# Reshaping a nanobody interface against a bacterial endonuclease domain protein

The target was an endonuclease domain-containing protein from Pseudomonadota, or possibly one domain of it.

Target: MAAPRRARAKRMRREPTEAEKLFWWEIRDRRLEGHKFKRQYLVAGYIADFVCLERKLIIELDGGQHSETTEYDAKRSADLQVHGFRVLRIWNAEIFKNMEGVIDAVLAELGSSSPSPSP

Starting nanobody (VHH): QVQLQESGGGLVQAGGSLRLSCAASGGTVSDYLMGWFRQAPGKEREFVAASATEDDFTYYADSVRGRFTISRDNAKNTVYLEMNSLKPEDTAVYYCAALRDKSILLFQKGNADFWGQGTQVTVSS

The two are predicted to dock like this:
Amino acid sequence: MAAPRRARAKRMRREPTEAEKLFWWEIRDRRLEGHKFKRQYLVAGYIADFVCLERKLIIELDGGQHSETTEYDAKRSADLQVHGFRVLRIWNAEIFKNMEGVIDAVLAELGSSSPSPSP
Amino acid sequence: QVQLQESGGGLVQAGGSLRLSCAASGGTVSDYLMGWFRQAPGKEREFVAASATEDDFTYYADSVRGRFTISRDNAKNTVYLEMNSLKPEDTAVYYCAALRDKSILLFQKGNADFWGQGTQVTVSS
């Protein structure tokens, strides 16, 4: 039987934005240095745009559709942080205009997390 | 060895339409990120559009989004670029390209495994 925290959320998933499709295309299937990302995944009661569970990194693309207020976003980030997740927010414009810089930032965040690599 | 042959270029009045074709041989288009680039005289070659079979992936340069449509016919091993609402700024040699890695980041930067010979598109005022 499934653990309660793994129960599928009843929230409706929306169609991905063009920025989300482009970013996913680049990171899917462990293409980003072998890291596994999931998209539109429930973490601590929130739907994360993208998450790497093993490195506890959440990536949020700013399309405006997930943000309600600055206070909501701050609470959301704090709640995720309590559960050990780091949140990297990326503007959609950066996806279209500077995907290389976005990928570099994501890799830097992935490299700054424990655990330590073993030889 | 994959060989790519473009066709369908020509002279057209502004506002007109053209369809470019890229026939592939020696390989299967569904194995590649396929797409189009263009190069105007005196300018660097620039990315135009890309397509892959997975997820019906398509992506367009901002300058052509909404006017150009990339498509593919896997049975004919051919990729197409439908160009509508053509402008004089679209005048260029158009190249078909294929990348097995399928990275859109690499492709947009002009990294491709195979290139066609190009077809001239000229849009008159």

The site was largely helical. The binder's CDR2 loop laid A52, E54, F57 and Y59 over a hydrophobic patch formed by target L22 and W25. CDR3 shared that patch, hydrogen-bonded to target E26, and reached target R31, M99 and E100. Residues are numbered sequentially along each chain, rather than by an antibody scheme.

All structures were computed, and each change was judged from the predicted interface, with nothing measured. Each mutant was compared with the parent, the best design up to that point.

## D101Y/S103D

D101Y/S103D was predicted to impair binding. Binder D101 had formed a salt bridge and a backbone hydrogen bond with target R31, while S103 had hydrogen-bonded to target E26. The mutant could not be placed reliably, so repulsion between the new aspartate and E26 is only a plausible explanation.

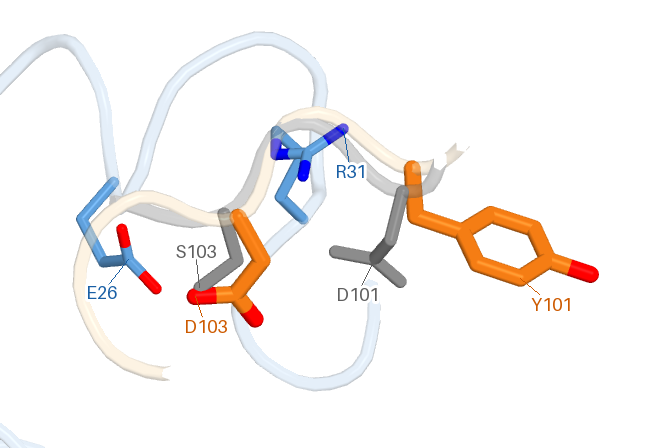
D101Y/S103D laid onto the parent's pose, with old side chains in gray, new ones in orange, and target E26 and R31 in blue. Here and below, any dashes link polar atoms that lie close in one sampled model; the discussion ignores those that don't recur across predictions.

## K102Q/K109Y

With K102Q/K109Y, predicted affinity fell. Binder K102 had lain against target W25 and made a backbone hydrogen bond to it, and K109 had paired with target E100. No dependable pose emerged. Tyrosine cannot keep that salt bridge, though either swap could have been responsible.

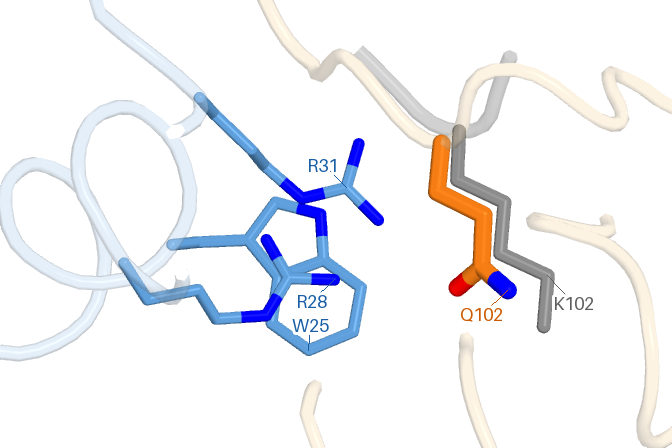
K102Q beside target W25, R28 and R31.

## D101E/I104V

The D101E/I104V mutant came out behind in the prediction. Glutamate kept the charge that had paired with target R31 but lengthened the side chain. Valine shortened a residue that had nestled among target L22, W25 and E26. Either could have disturbed the fit, but the new contacts were uncertain.

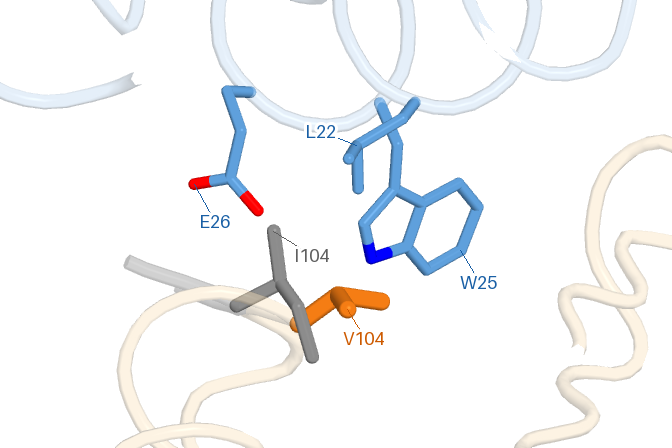
I104V with target L22, W25 and E26.

## A52I/K102G

Predicted affinity was lower for A52I/K102G. Both original residues had touched target W25. Isoleucine may have crowded the ring, while glycine removed a side chain that had rested on it. The modelled placement was too doubtful to separate these possibilities.

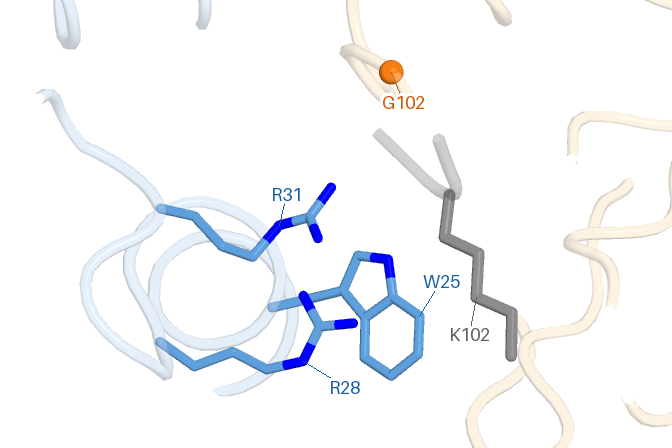
K102G laid onto the parent's pose near target W25, R28 and R31.

## Y59W/L105Y

Y59W/L105Y was predicted to improve binding, and this mutant became the parent. Binder Y59 had touched only target L22, whereas W59 also reached target E18 and F96. Y105 kept leucine's backbone hydrogen bond to target E26 and its packing against M99 and E100. The broader tryptophan ring is a reasonable explanation, although neither swap was tested alone.

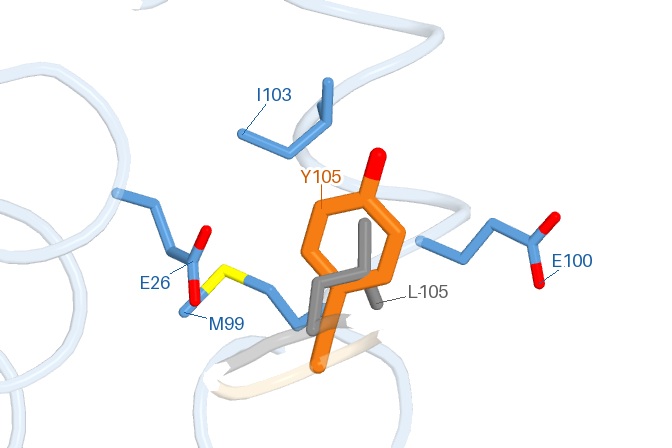
L105Y among target E26, M99, E100 and I103.

## F57M/S103R

F57M/S103R lowered predicted affinity. Binder M57 kept phenylalanine's contact with target W25 and added K21. R103 replaced serine's hydrogen bond to target E26 with a salt bridge, but brought its positive charge near target R31.

Elsewhere, binder E54 and D55 gained contacts with target R28, binder W59 traded target E18 and F96 for W25, and binder D101 lost its backbone hydrogen bond to target R31. The repulsion and losses may have outweighed the gains.

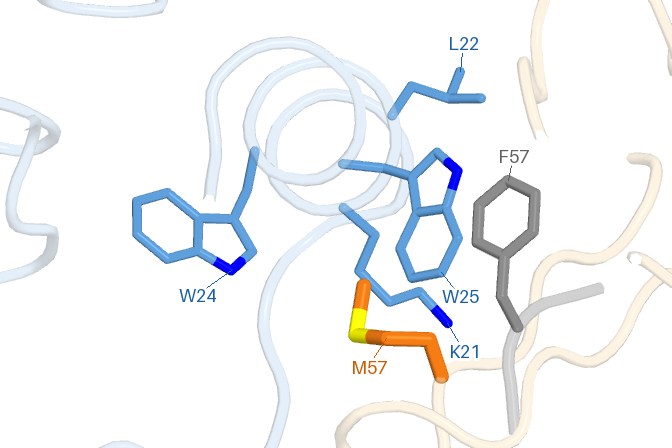
F57M beside target K21, L22, W24 and W25.

## F57A/I104D

Predicted affinity fell sharply with F57A/I104D. Alanine removed the ring that had covered target W25. Aspartate put a negative charge where isoleucine had met hydrophobic L22 and W25 and acidic E26 on the target. Both seem chemically ill suited, though no trustworthy pose was available to confirm this.

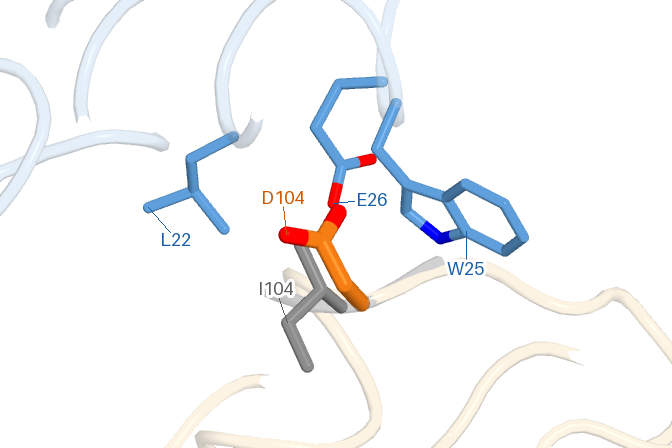
I104D laid onto the parent's pose against target L22, W25 and E26.

## F57E/Y105W

F57E/Y105W came out far behind in the prediction. A charge replaced the ring beside target W25, and a bulkier ring replaced the tyrosine against target M99 and E100. Lost hydrophobic packing or crowding may explain why the mutant found no convincing position.

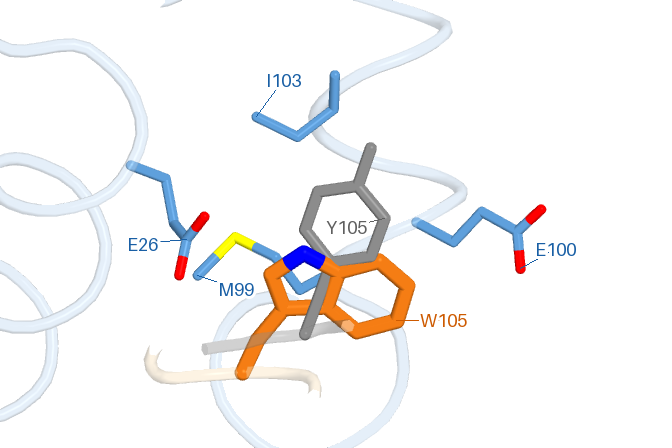
Y105W with target E26, M99, E100 and I103.

## F57L/Y105F

For F57L/Y105F, predicted affinity was much lower. Both swaps kept hydrophobic side chains where the parent had touched target W25, M99 and E100, yet the complex could not be modelled with confidence. The old contacts do not explain so large a loss.

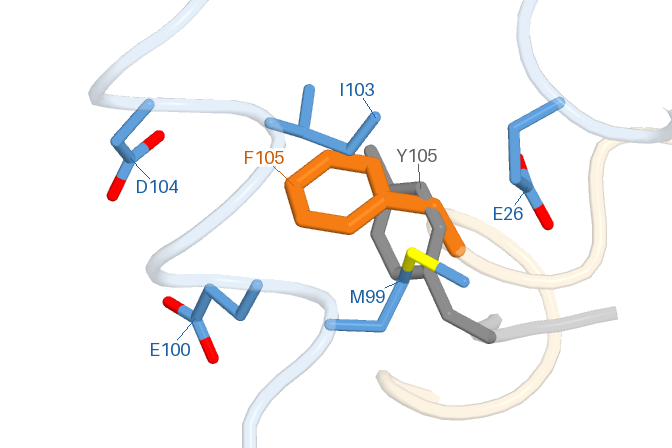
Y105F near target E26, M99, E100, I103 and D104.

## F57Y/I104L

F57Y/I104L was predicted to impair binding severely. Tyrosine added a hydroxyl to the ring beside target W25, and leucine moved a branch in the side chain that had met target L22, W25 and E26. The pose was unresolved, leaving the cause unclear.

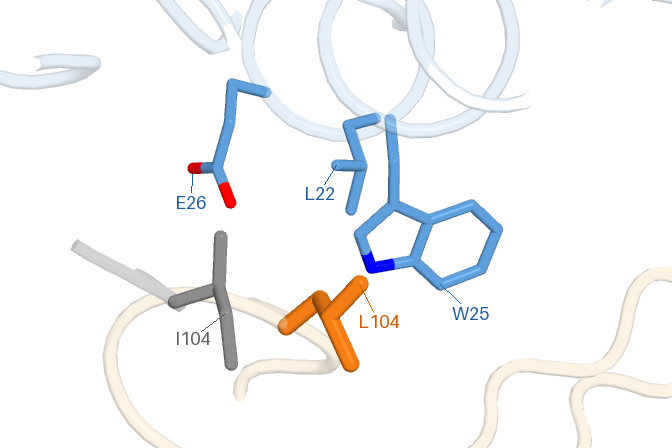
I104L beside target L22, W25 and E26.

## A52L/Y105R

With A52L/Y105R, predicted affinity dropped steeply. Leucine may have been too large for alanine's place against target W25. Arginine might have paired with target E100, but could have suited neighbouring M99 less well than tyrosine had. Neither idea could be checked against a reliable structure.

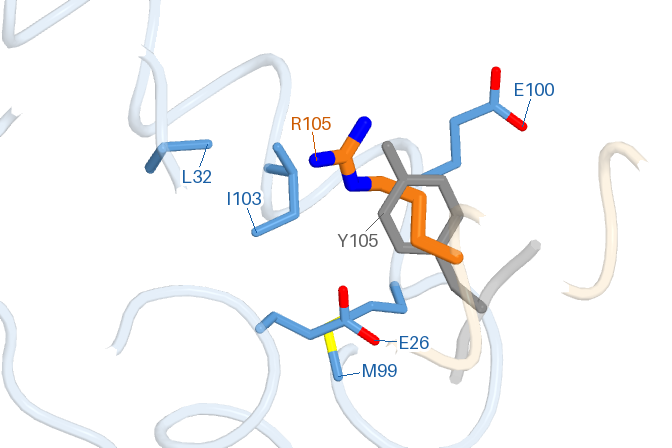
Y105R among target E26, L32, M99, E100 and I103.

## D101S/I104L

D101S/I104L came out ahead in the prediction, and both swaps were carried forward. Binder S101 only grazed target R31, giving up aspartate's salt bridge and backbone hydrogen bond. L104 lost isoleucine's packing but kept the backbone hydrogen bond to target E26.

Binder D55 gained a salt bridge with target R28, which may have compensated, although like charges also drew close: binder E54 to target D29, and binder K102 to target R31. These contacts do not fully explain the gain. Since L104 was acceptable here, the earlier F57Y/I104L loss probably reflected Y57 or that particular pairing.

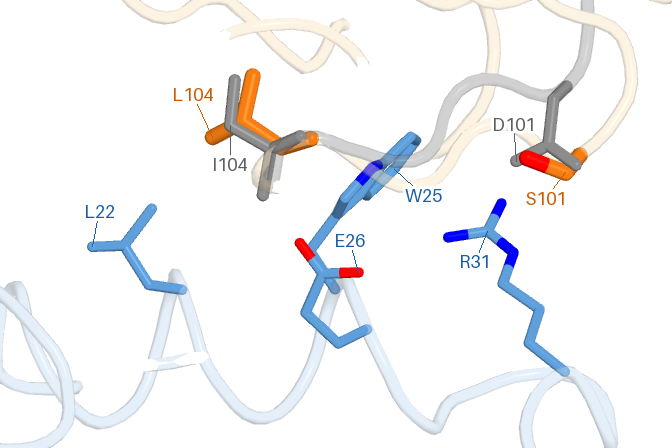
D101S/I104L with target L22, W25, E26 and R31.

## L104M/Y105M

Predicted affinity rose with L104M/Y105M, making this mutant the parent. Binder M104 restored packing against target L22 and W25. M105 still touched target M99 and E100, though it shed tyrosine's packing on target E26 and I103. Both positions kept their backbone hydrogen bonds to E26. Flexible, unbranched methionines may have followed this surface more easily, but their separate contributions are unknown.

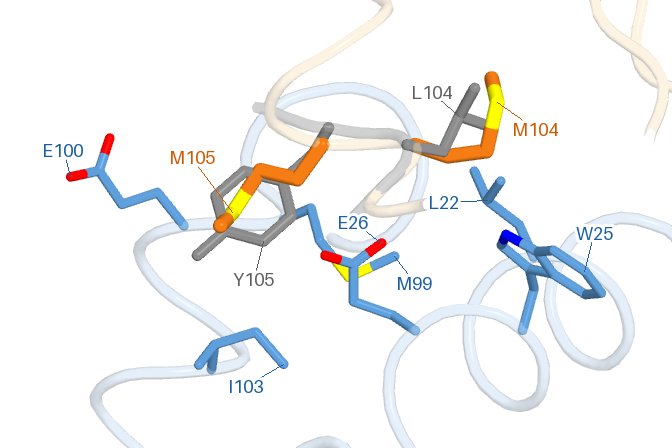
L104M/Y105M against target L22, W25, E26, M99, E100 and I103.

## A52T/K102R

The A52T/K102R mutant fell far behind in the prediction. Both swaps enlarged residues that had rested on target W25, and no credible pose resulted. Arginine preserved the positive charge, so altered shape around the tryptophan is a possible cause.

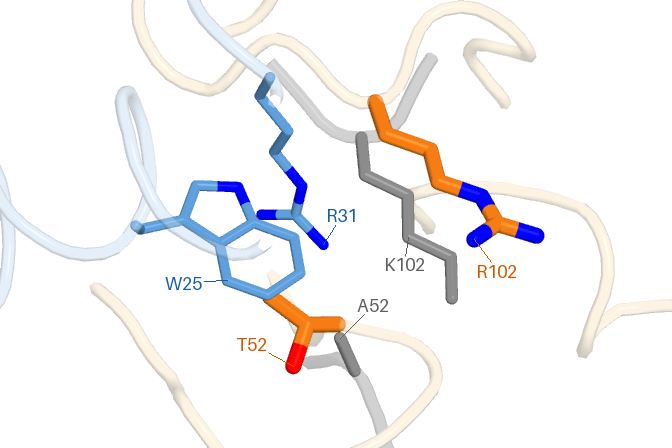
A52T/K102R near target W25 and R31.

## D55N/F57H

D55N/F57H was predicted to impair binding greatly. Asparagine removed the charge that had paired with target R28, while histidine offered a smaller, more polar ring where phenylalanine had covered target K21 and W25. Either may have mattered, but the mutant's placement was uncertain.

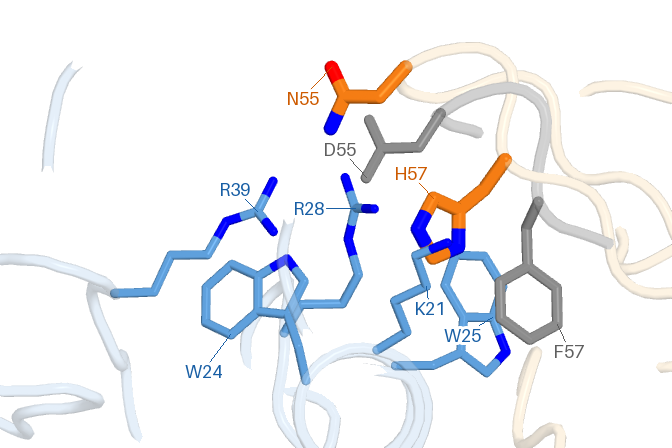
D55N/F57H with target K21, W24, W25, R28 and R39.

## D55T/T58I

Predicted affinity was far lower with D55T/T58I. Binder T55 merely brushed target W25 and R28, losing aspartate's salt bridge to R28. I58 made no stable contact, whereas T58 had formed a backbone hydrogen bond with target K21. Binder F57 and W59 also lost touch with K21, suggesting that this stretch of CDR2 had loosened.

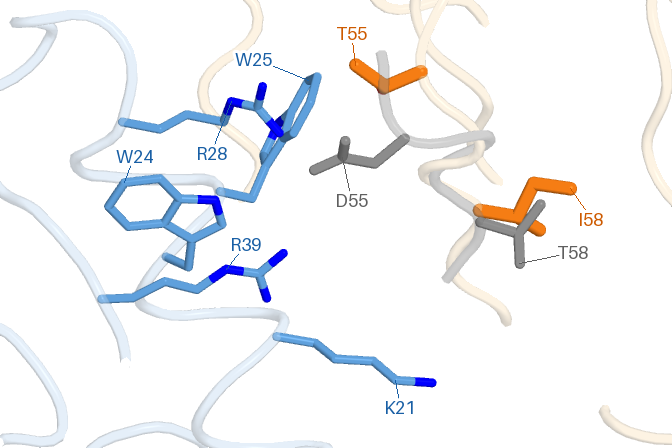
D55T/T58I beside target K21, W24, W25, R28 and R39.

## T58F/W59K

T58F/W59K brought a large fall in predicted affinity. Lysine probably could not replace the broad ring that had spanned target E18, K21, L22 and F96, and phenylalanine may have disturbed the backbone hydrogen bond to K21. The new contacts could not be established.

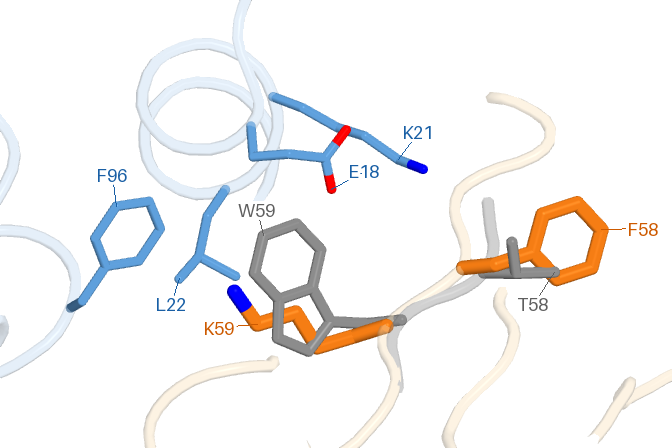
T58F/W59K laid onto the parent's pose near target E18, K21, L22 and F96.

## The final design and what the target wants

The best design was the L104M/Y105M mutant, which differed from the start by Y59W/D101S/I104M/L105M. It came out far ahead of the start in the prediction, with a confidently modelled interface.

Final sequence: QVQLQESGGGLVQAGGSLRLSCAASGGTVSDYLMGWFRQAPGKEREFVAASATEDDFTWYADSVRGRFTISRDNAKNTVYLEMNSLKPEDTAVYYCAALRSKSMMLFQKGNADFWGQGTQVTVSS

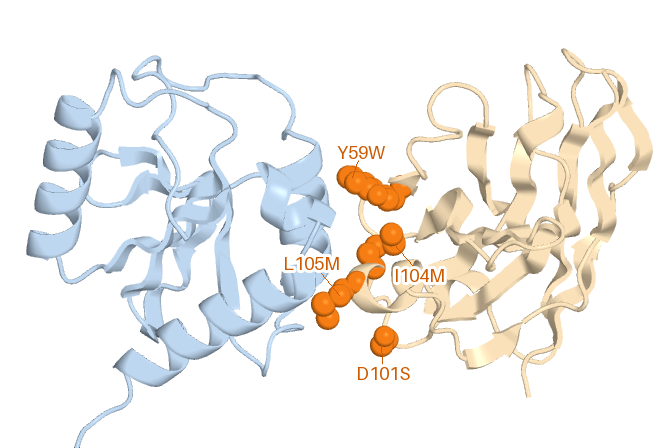
The final complex, with the target in pale blue, the binder in pale orange and the side chains that differ from the start as orange spheres.

The predictions favor close, largely hydrophobic cover for target L22 and W25. On the binder, that means small A52, aromatic F57, the long side chain of K102, flexible M104, and a broad W59 that extends to target F96. Binder M105 carries the packing on to target M99 and E100.

Around this core, the favored design keeps polar anchors. Binder S103 and the backbone at 104 and 105 hydrogen-bond to target E26, and binder T58 makes a backbone hydrogen bond to target K21. Binder D55, framework R65 and K109 pair with target R28, E18 and E100, respectively. The salt bridge from binder 101 to target R31 appears dispensable.

The predictions disfavor mutants that enlarge binder A52, replace F57 or K102, remove the charge of D55, or put charges at 59 or 103 to 105. Because every swap was made alongside another, these preferences are inferences from pairs.